# Mutating a minibinder against CutA

The target was the divalent-cation tolerance protein CutA, from Pseudomonadota.

Target sequence: MSSYSIIYTTLDEKDEAKKLAKHLVENKFAACVNMHKKVTSFYMWEGELKEEKEIVLLVKTRTDMVEKVMFEIKHHHPYDIPALYSFSIDKGDTQYLSWVDQQLI

Starting minibinder: GIELRVREEKDYYRVAVYVYDRDGEFFGFEYLLRREDFEDPEEVIRRLYEKAERELGREINPEYFDVYFYADNKVVYYYRLRDGRVEEIPLN

Nothing was tested at the bench: every structure and every effect on binding here is a computed prediction.

## Step 1: Binder position 74

With lysine 74 mutated to arginine, the modelled complex appeared as stable as that of the parent sequence, and the mutation was dropped. On the binder's fourth strand, lysine had grazed the target's Glu26 and Asn27, whereas arginine packed against Glu26. Elsewhere, binder Asn92 settled against target Lys28 while binder Arg14 stopped packing on target His75, perhaps an even trade.

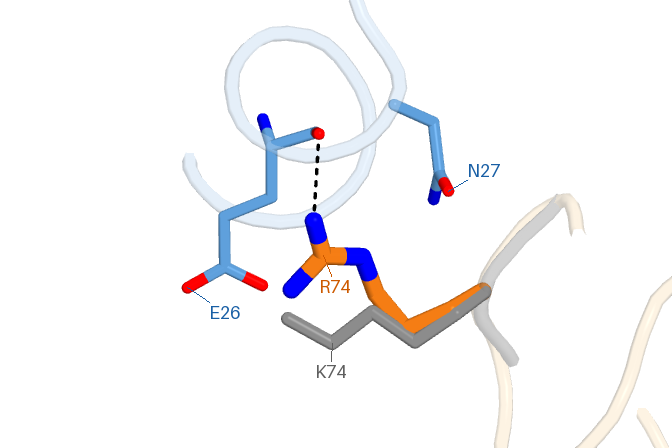
Lysine 74 to arginine beside target Glu26 and Asn27, with the old side chain gray, the new one orange and target residues blue. Here and below, any dashes link polar atoms that lie close in one sampled model; the text follows the consensus of the predictions, so the two can differ.

## Step 2: Binder positions 18 and 29

The binder bearing tyrosine 18 to valine and phenylalanine 29 to valine was predicted to stick far worse than the parent sequence. No reliable bound arrangement emerged, and both mutations were discarded. Tyr18, on the first strand, had rested against the target's Lys68 and Phe71, while the binder's Phe29, on the second, only brushed Phe71. Two small valines may have left this surface underfilled, though their effects could not be separated.

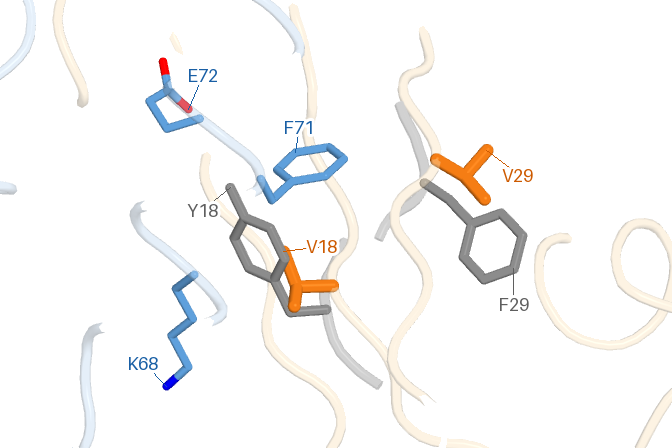
Tyrosine 18 to valine and phenylalanine 29 to valine, with target Lys68, Phe71 and Glu72.

## Step 3: Binder position 30

Changing glutamate 30 to tryptophan had no net effect on predicted binding, so the parent sequence stayed. This second-strand residue exchanged a hydrogen bond to target His75 for packing against Phe71, His75 and His76. The large ring seemed to come at a price: binder Arg14 lost its salt bridge to target Glu72 and its packing on His75, and binder Asp66 no longer packed on target Lys68.

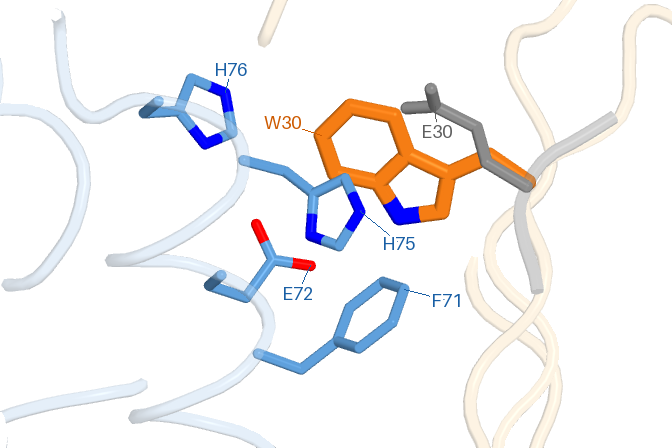
Glutamate 30 to tryptophan, with target Phe71, Glu72, His75 and His76.

## Step 4: Binder positions 29 and 92

Carrying phenylalanine 29 to leucine and asparagine 92 to serine, the complex looked about as stable in the model as before, and neither mutation was kept. Leucine skimmed target Phe71 just as phenylalanine had. At the binder's tail, residue 92 lost its backbone hydrogen bond to target Lys28, but neighboring Leu91 formed one instead, which may have compensated.

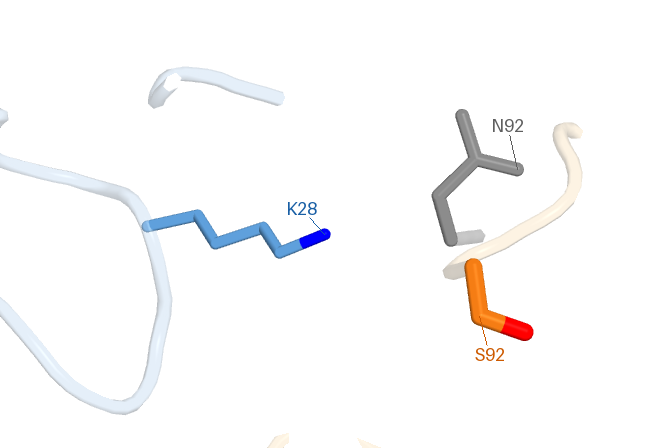
Asparagine 92 to serine near target Lys28.

## Step 5: Binder position 30

With glutamate 30 mutated to asparagine, the binder was expected to hold the target better, and this became the parent sequence. Asparagine preserved the hydrogen bond to target His75 and added packing on Phe71. A compact, neutral amide plausibly suited this spot better than an acid, given the target's Glu72 on the same helix. Farther away, binder Leu91 gained packing on target Ile105, and binder Tyr78 lost its hydrogen bond to target Lys68.

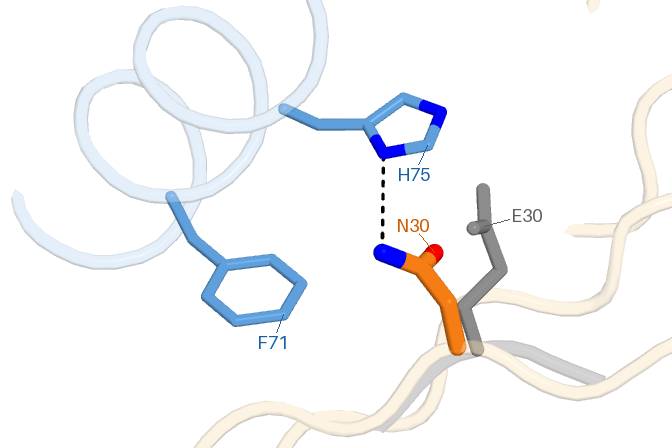
Glutamate 30 to asparagine, with target Phe71 and His75.

## Step 6: Binder position 68

Mutating tyrosine 68 to arginine impaired predicted binding, and the tyrosine was retained. From the third strand, it had packed against the target's Phe29, Lys68 and Ile105 and hydrogen-bonded to that lysine. Arginine kept only the Phe29 packing and placed a positive charge near Lys68, a likely source of repulsion. Binder Leu91 also left target Ile105, and a new hydrogen bond from binder Tyr20 to target Glu67 was apparently too little to make up the difference.

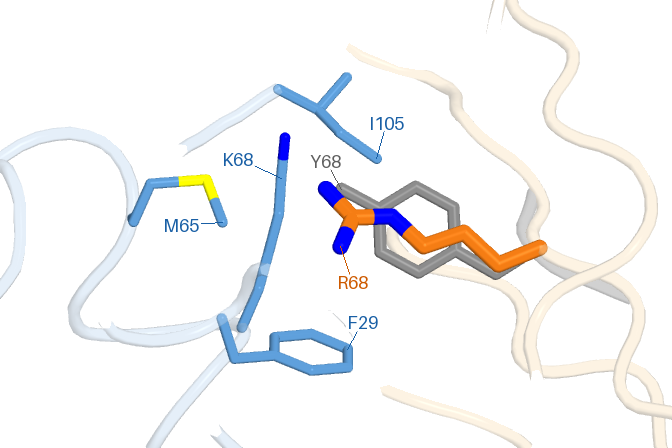
Tyrosine 68 to arginine, with target Phe29, Met65, Lys68 and Ile105.

## Step 7: Binder position 92

With asparagine 92 changed to aspartate, the computed complex seemed no more or less stable, so the mutation was left behind. In the current parent sequence this terminal residue made only glancing contact with target Lys28, and aspartate did the same. The opposite charges could have attracted, but no salt bridge appeared.

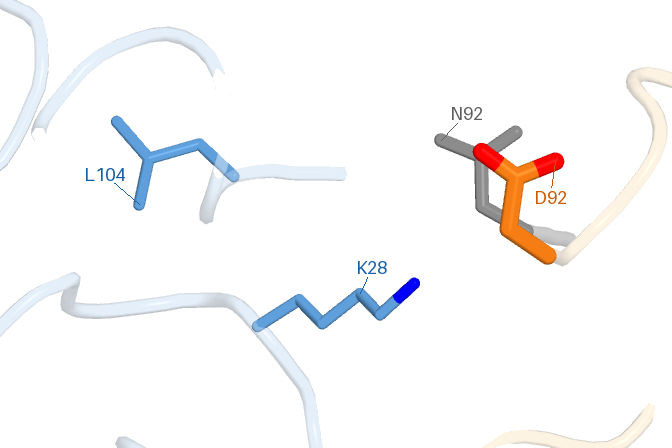
Asparagine 92 to aspartate, with target Lys28 and Leu104.

## Step 8: Binder positions 4 and 70

The binder bearing leucine 4 to phenylalanine and tyrosine 70 to glutamine was predicted to stick better, and both mutations were carried forward. Loop residue 4 had no consistent target contact in either form. On the third strand, glutamine kept tyrosine's hydrogen bond to target Glu72 but gave up its packing on Phe29 and Glu72. Binder Phe26 and Leu91 also lost their packing on target Lys68 and Ile105, respectively. These contacts did not explain the gain, and neither mutation could be credited alone.

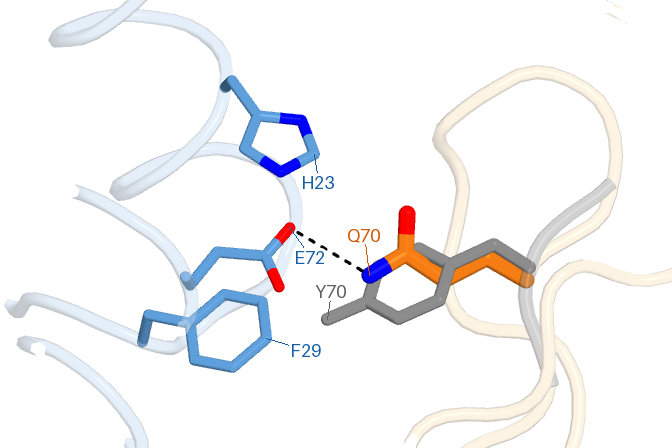
Tyrosine 70 to glutamine, with target His23, Phe29 and Glu72.

## Step 9: Binder positions 26 and 75

Changing phenylalanine 26 to tryptophan and valine 75 to threonine severely impaired predicted binding. The model found no convincing placement for the binder, and the pair was rejected. Phe26, on the second strand, had lain against target Glu67. Val75, on the fourth, had packed on target Asn27 and Phe29 and made a backbone hydrogen bond to Asn27. Tryptophan may have been too bulky, or threonine's hydroxyl may have been unwelcome beside an aromatic ring.

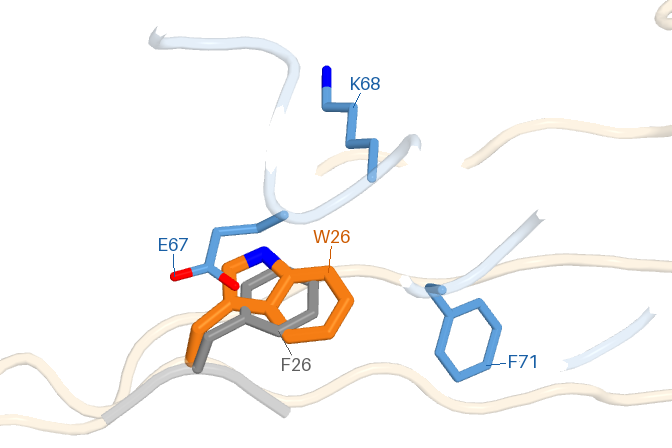
Phenylalanine 26 to tryptophan, with target Glu67, Lys68 and Phe71.

## Step 10: Binder positions 29 and 68

Carrying phenylalanine 29 to leucine and tyrosine 68 to glutamate, the modelled complex appeared far less stable than that of the parent sequence. It had no dependable geometry, and both mutations were dropped. Leucine 29 had been tolerated in step 4, so suspicion fell on the glutamate. Although its charge complemented target Lys68, it probably could not replace a ring that also covered target Phe29 and Ile105.

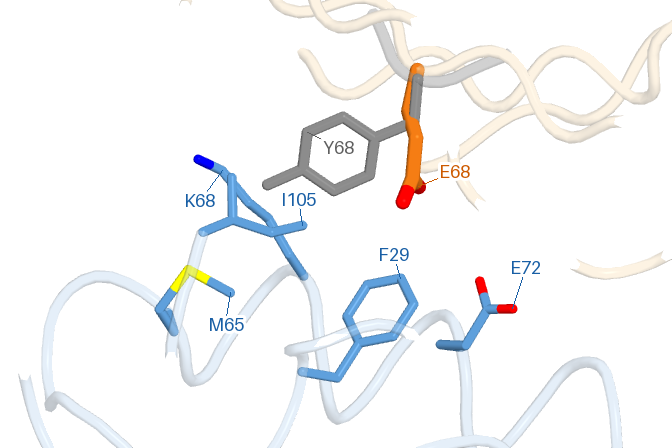
Tyrosine 68 to glutamate, with target Phe29, Met65, Lys68, Glu72 and Ile105.

## Step 11: Binder positions 4 and 74

With phenylalanine 4 mutated to tyrosine and lysine 74 to glutamate, the binder was expected to grip less well, so the parent sequence stood. Residue 4 still made no lasting contact, and residue 74 still just skirted target Asn27. Binder Tyr68 lost its packing on target Lys68, while binder Phe26 gained some on Phe71. The charge reversal might have been unfavorable near target Glu26, but the contacts offered no clear cause.

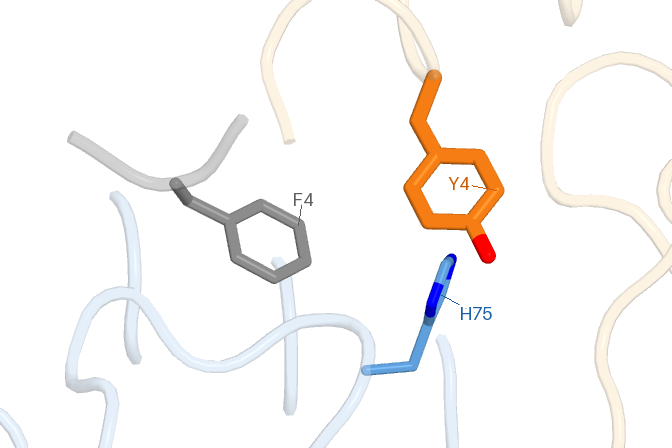
Phenylalanine 4 to tyrosine near target His75, with the old binder laid onto the new pose.

## Step 12: Binder positions 73 and 75

Mutating asparagine 73 to glycine and valine 75 to isoleucine enhanced predicted binding, and the pair entered the parent sequence. The contacts stayed the same: loop residue 73 hydrogen-bonded through its backbone to target His23 and Asn27, and residue 75 kept its backbone bond to Asn27 and its packing on Asn27 and Phe29. Glycine may have eased the turn, or isoleucine may have filled the space more snugly, but neither was tried alone.

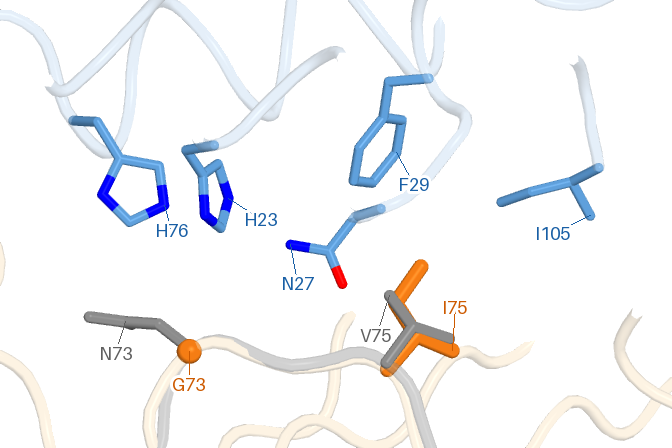
Valine 75 to isoleucine and asparagine 73 to glycine, with target His23, Asn27, Phe29, His76 and Ile105.

## Step 13: Binder positions 4 and 30

With phenylalanine 4 back to leucine and asparagine 30 back to glutamate, the computed complex looked much less stable, and both reversions were discarded. Phe4 had by now come to rest on target His76, a contact leucine did not hold. Glu30 lost the packing on target Phe71 and the hydrogen bond to His75, which it now only grazed. That agreed with the preference for asparagine in step 5, although residue 4 could have contributed.

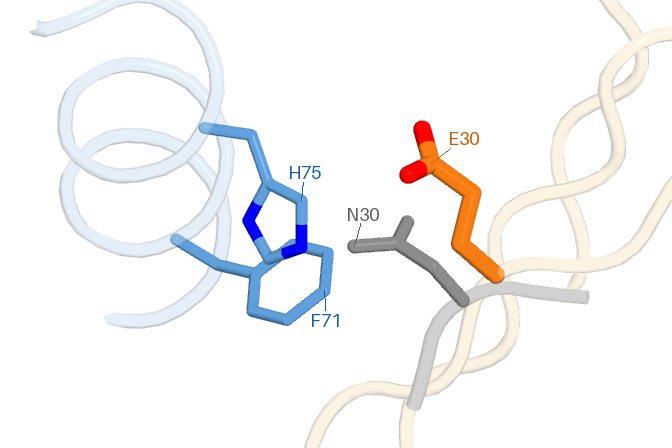
Asparagine 30 to glutamate, with target Phe71 and His75.

## Step 14: Binder position 4

The binder bearing phenylalanine 4 to serine was predicted to stick about as well as the parent sequence, which remained in place. The small polar side chain gave up the packing on target His76 at no evident cost. That contact therefore seemed dispensable, pointing to Glu30 as the likelier problem in step 13.

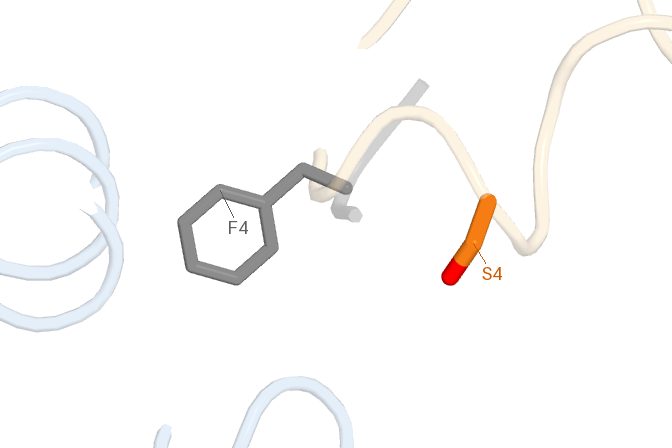
Phenylalanine 4 to serine, with the old binder laid onto the new pose and no target residue close enough to draw.

## Step 15: Binder positions 4 and 92

Changing phenylalanine 4 to alanine and asparagine 92 to aspartate left predicted binding essentially unchanged, and neither was adopted. Alanine lost touch with target His76, and aspartate lacked the backbone hydrogen bond to target Lys28 that Asn92 had regained. Both ends of the binder appeared to contribute little.

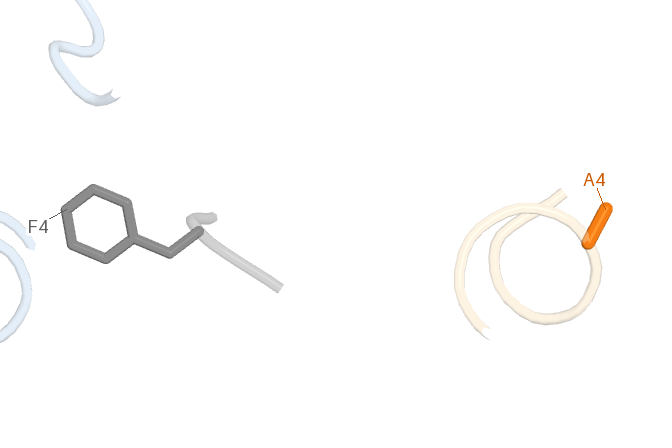
Phenylalanine 4 to alanine, with the old binder laid onto the new pose and no target residue near enough to show.

## Step 16: Binder positions 20 and 78

Carrying tyrosine 20 to arginine and tyrosine 78 to isoleucine, the modelled complex appeared more stable, and this became the parent sequence. On the first strand, Tyr20 had hardly reached target Glu67, whereas arginine formed a salt bridge with it. On the fourth, isoleucine maintained the packing on target Ile105. Binder Phe26 also recovered its packing on target Lys68. The new charge pair was an appealing explanation, but the two mutations were not separated.

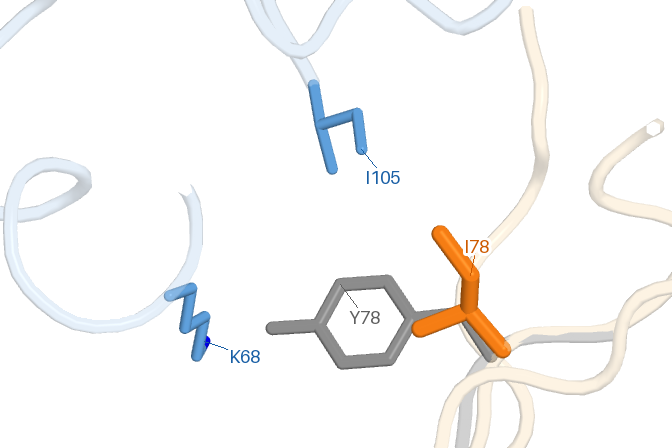
Tyrosine 78 to isoleucine, with target Lys68 and Ile105.

## Step 17: Binder positions 14 and 70

With arginine 14 mutated to leucine and glutamine 70 to glutamate, the binder was expected to stick far worse. No trustworthy complex was found, and the mutations were rejected. Arg14, on the first strand, had formed a salt bridge with target Glu72 and had both packed on and hydrogen-bonded to His75. Gln70 had also hydrogen-bonded to Glu72. Together, the mutations removed that acid's positive partner and introduced another acid nearby, probably turning attraction into repulsion.

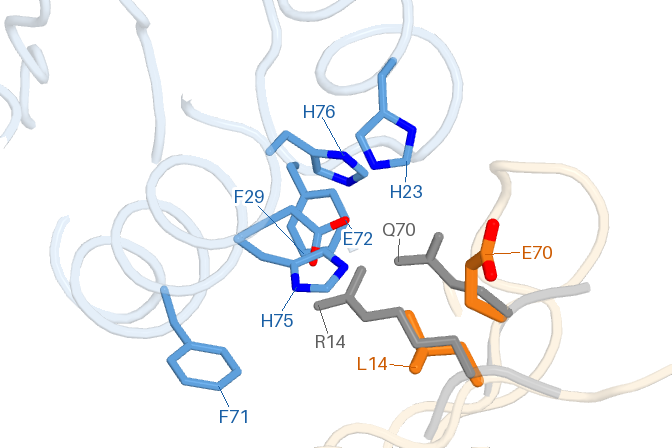
Arginine 14 to leucine and glutamine 70 to glutamate, with the variant laid onto the earlier design's pose near target Phe71, Glu72 and His75.

## Step 18: Binder positions 16 and 26

Mutating alanine 16 to leucine and phenylalanine 26 to serine sharply impaired predicted binding. The model could not place this binder with confidence, and neither mutation was kept. Ala16, on the first strand, had sat at the edge of target Phe71, while Phe26 had packed on Glu67 and Lys68. Leucine may have crowded the interface, serine may have left a gap, or both.

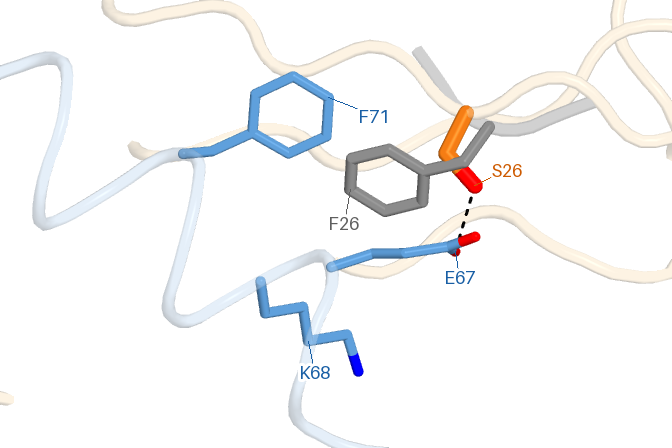
Phenylalanine 26 to serine, with target Glu67, Lys68 and Phe71.

## What the predictions favored against CutA

The best design came from step 16 and was predicted to bind far better than the starting one, with a confidently modelled interface. It carried Phe4, Arg20, Asn30, Gln70, Gly73, Ile75 and Ile78.

Final minibinder: GIEFRVREEKDYYRVAVYVRDRDGEFFGFNYLLRREDFEDPEEVIRRLYEKAERELGREINPEYFDVYFQADGKIVYIYRLRDGRVEEIPLN

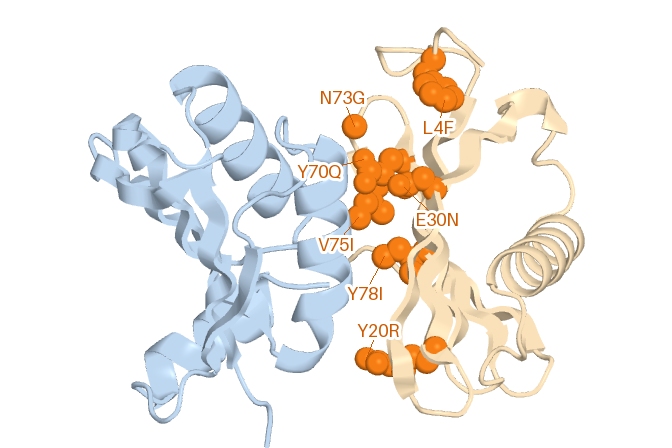
The final complex, with the target pale blue, the binder pale orange and side chains that differ from the start as orange spheres.

Along the target helix running through Glu67 to His75, the predictions favored matched charges: binder Arg20 opposite Glu67, Asp66 opposite Lys68 and Arg14 opposite Glu72. Neutral amides completed the polar contacts, with binder Asn30 at His75 and Gln70 at Glu72. Aromatic rings supplied the packing, with binder Tyr18 and Phe26 against this helix and Tyr68 spanning target Phe29, Lys68 and Ile105.

Beside that helix, the favored design placed hydrophobic Ile75 and Ile78 against target Phe29 and Ile105, and used the backbone of Gly73 and Ile75 to hydrogen-bond with the target's His23 and Asn27 region. Binder positions 4 and 92 tolerated several side chains.

The predictions argued most directly against a charged residue at binder position 68 and glutamate at 30. Evidence from paired mutations also cautioned against shrinking Tyr18, resizing Phe26, putting a polar side chain at 75, or removing Arg14 while adding an acid near target Glu72.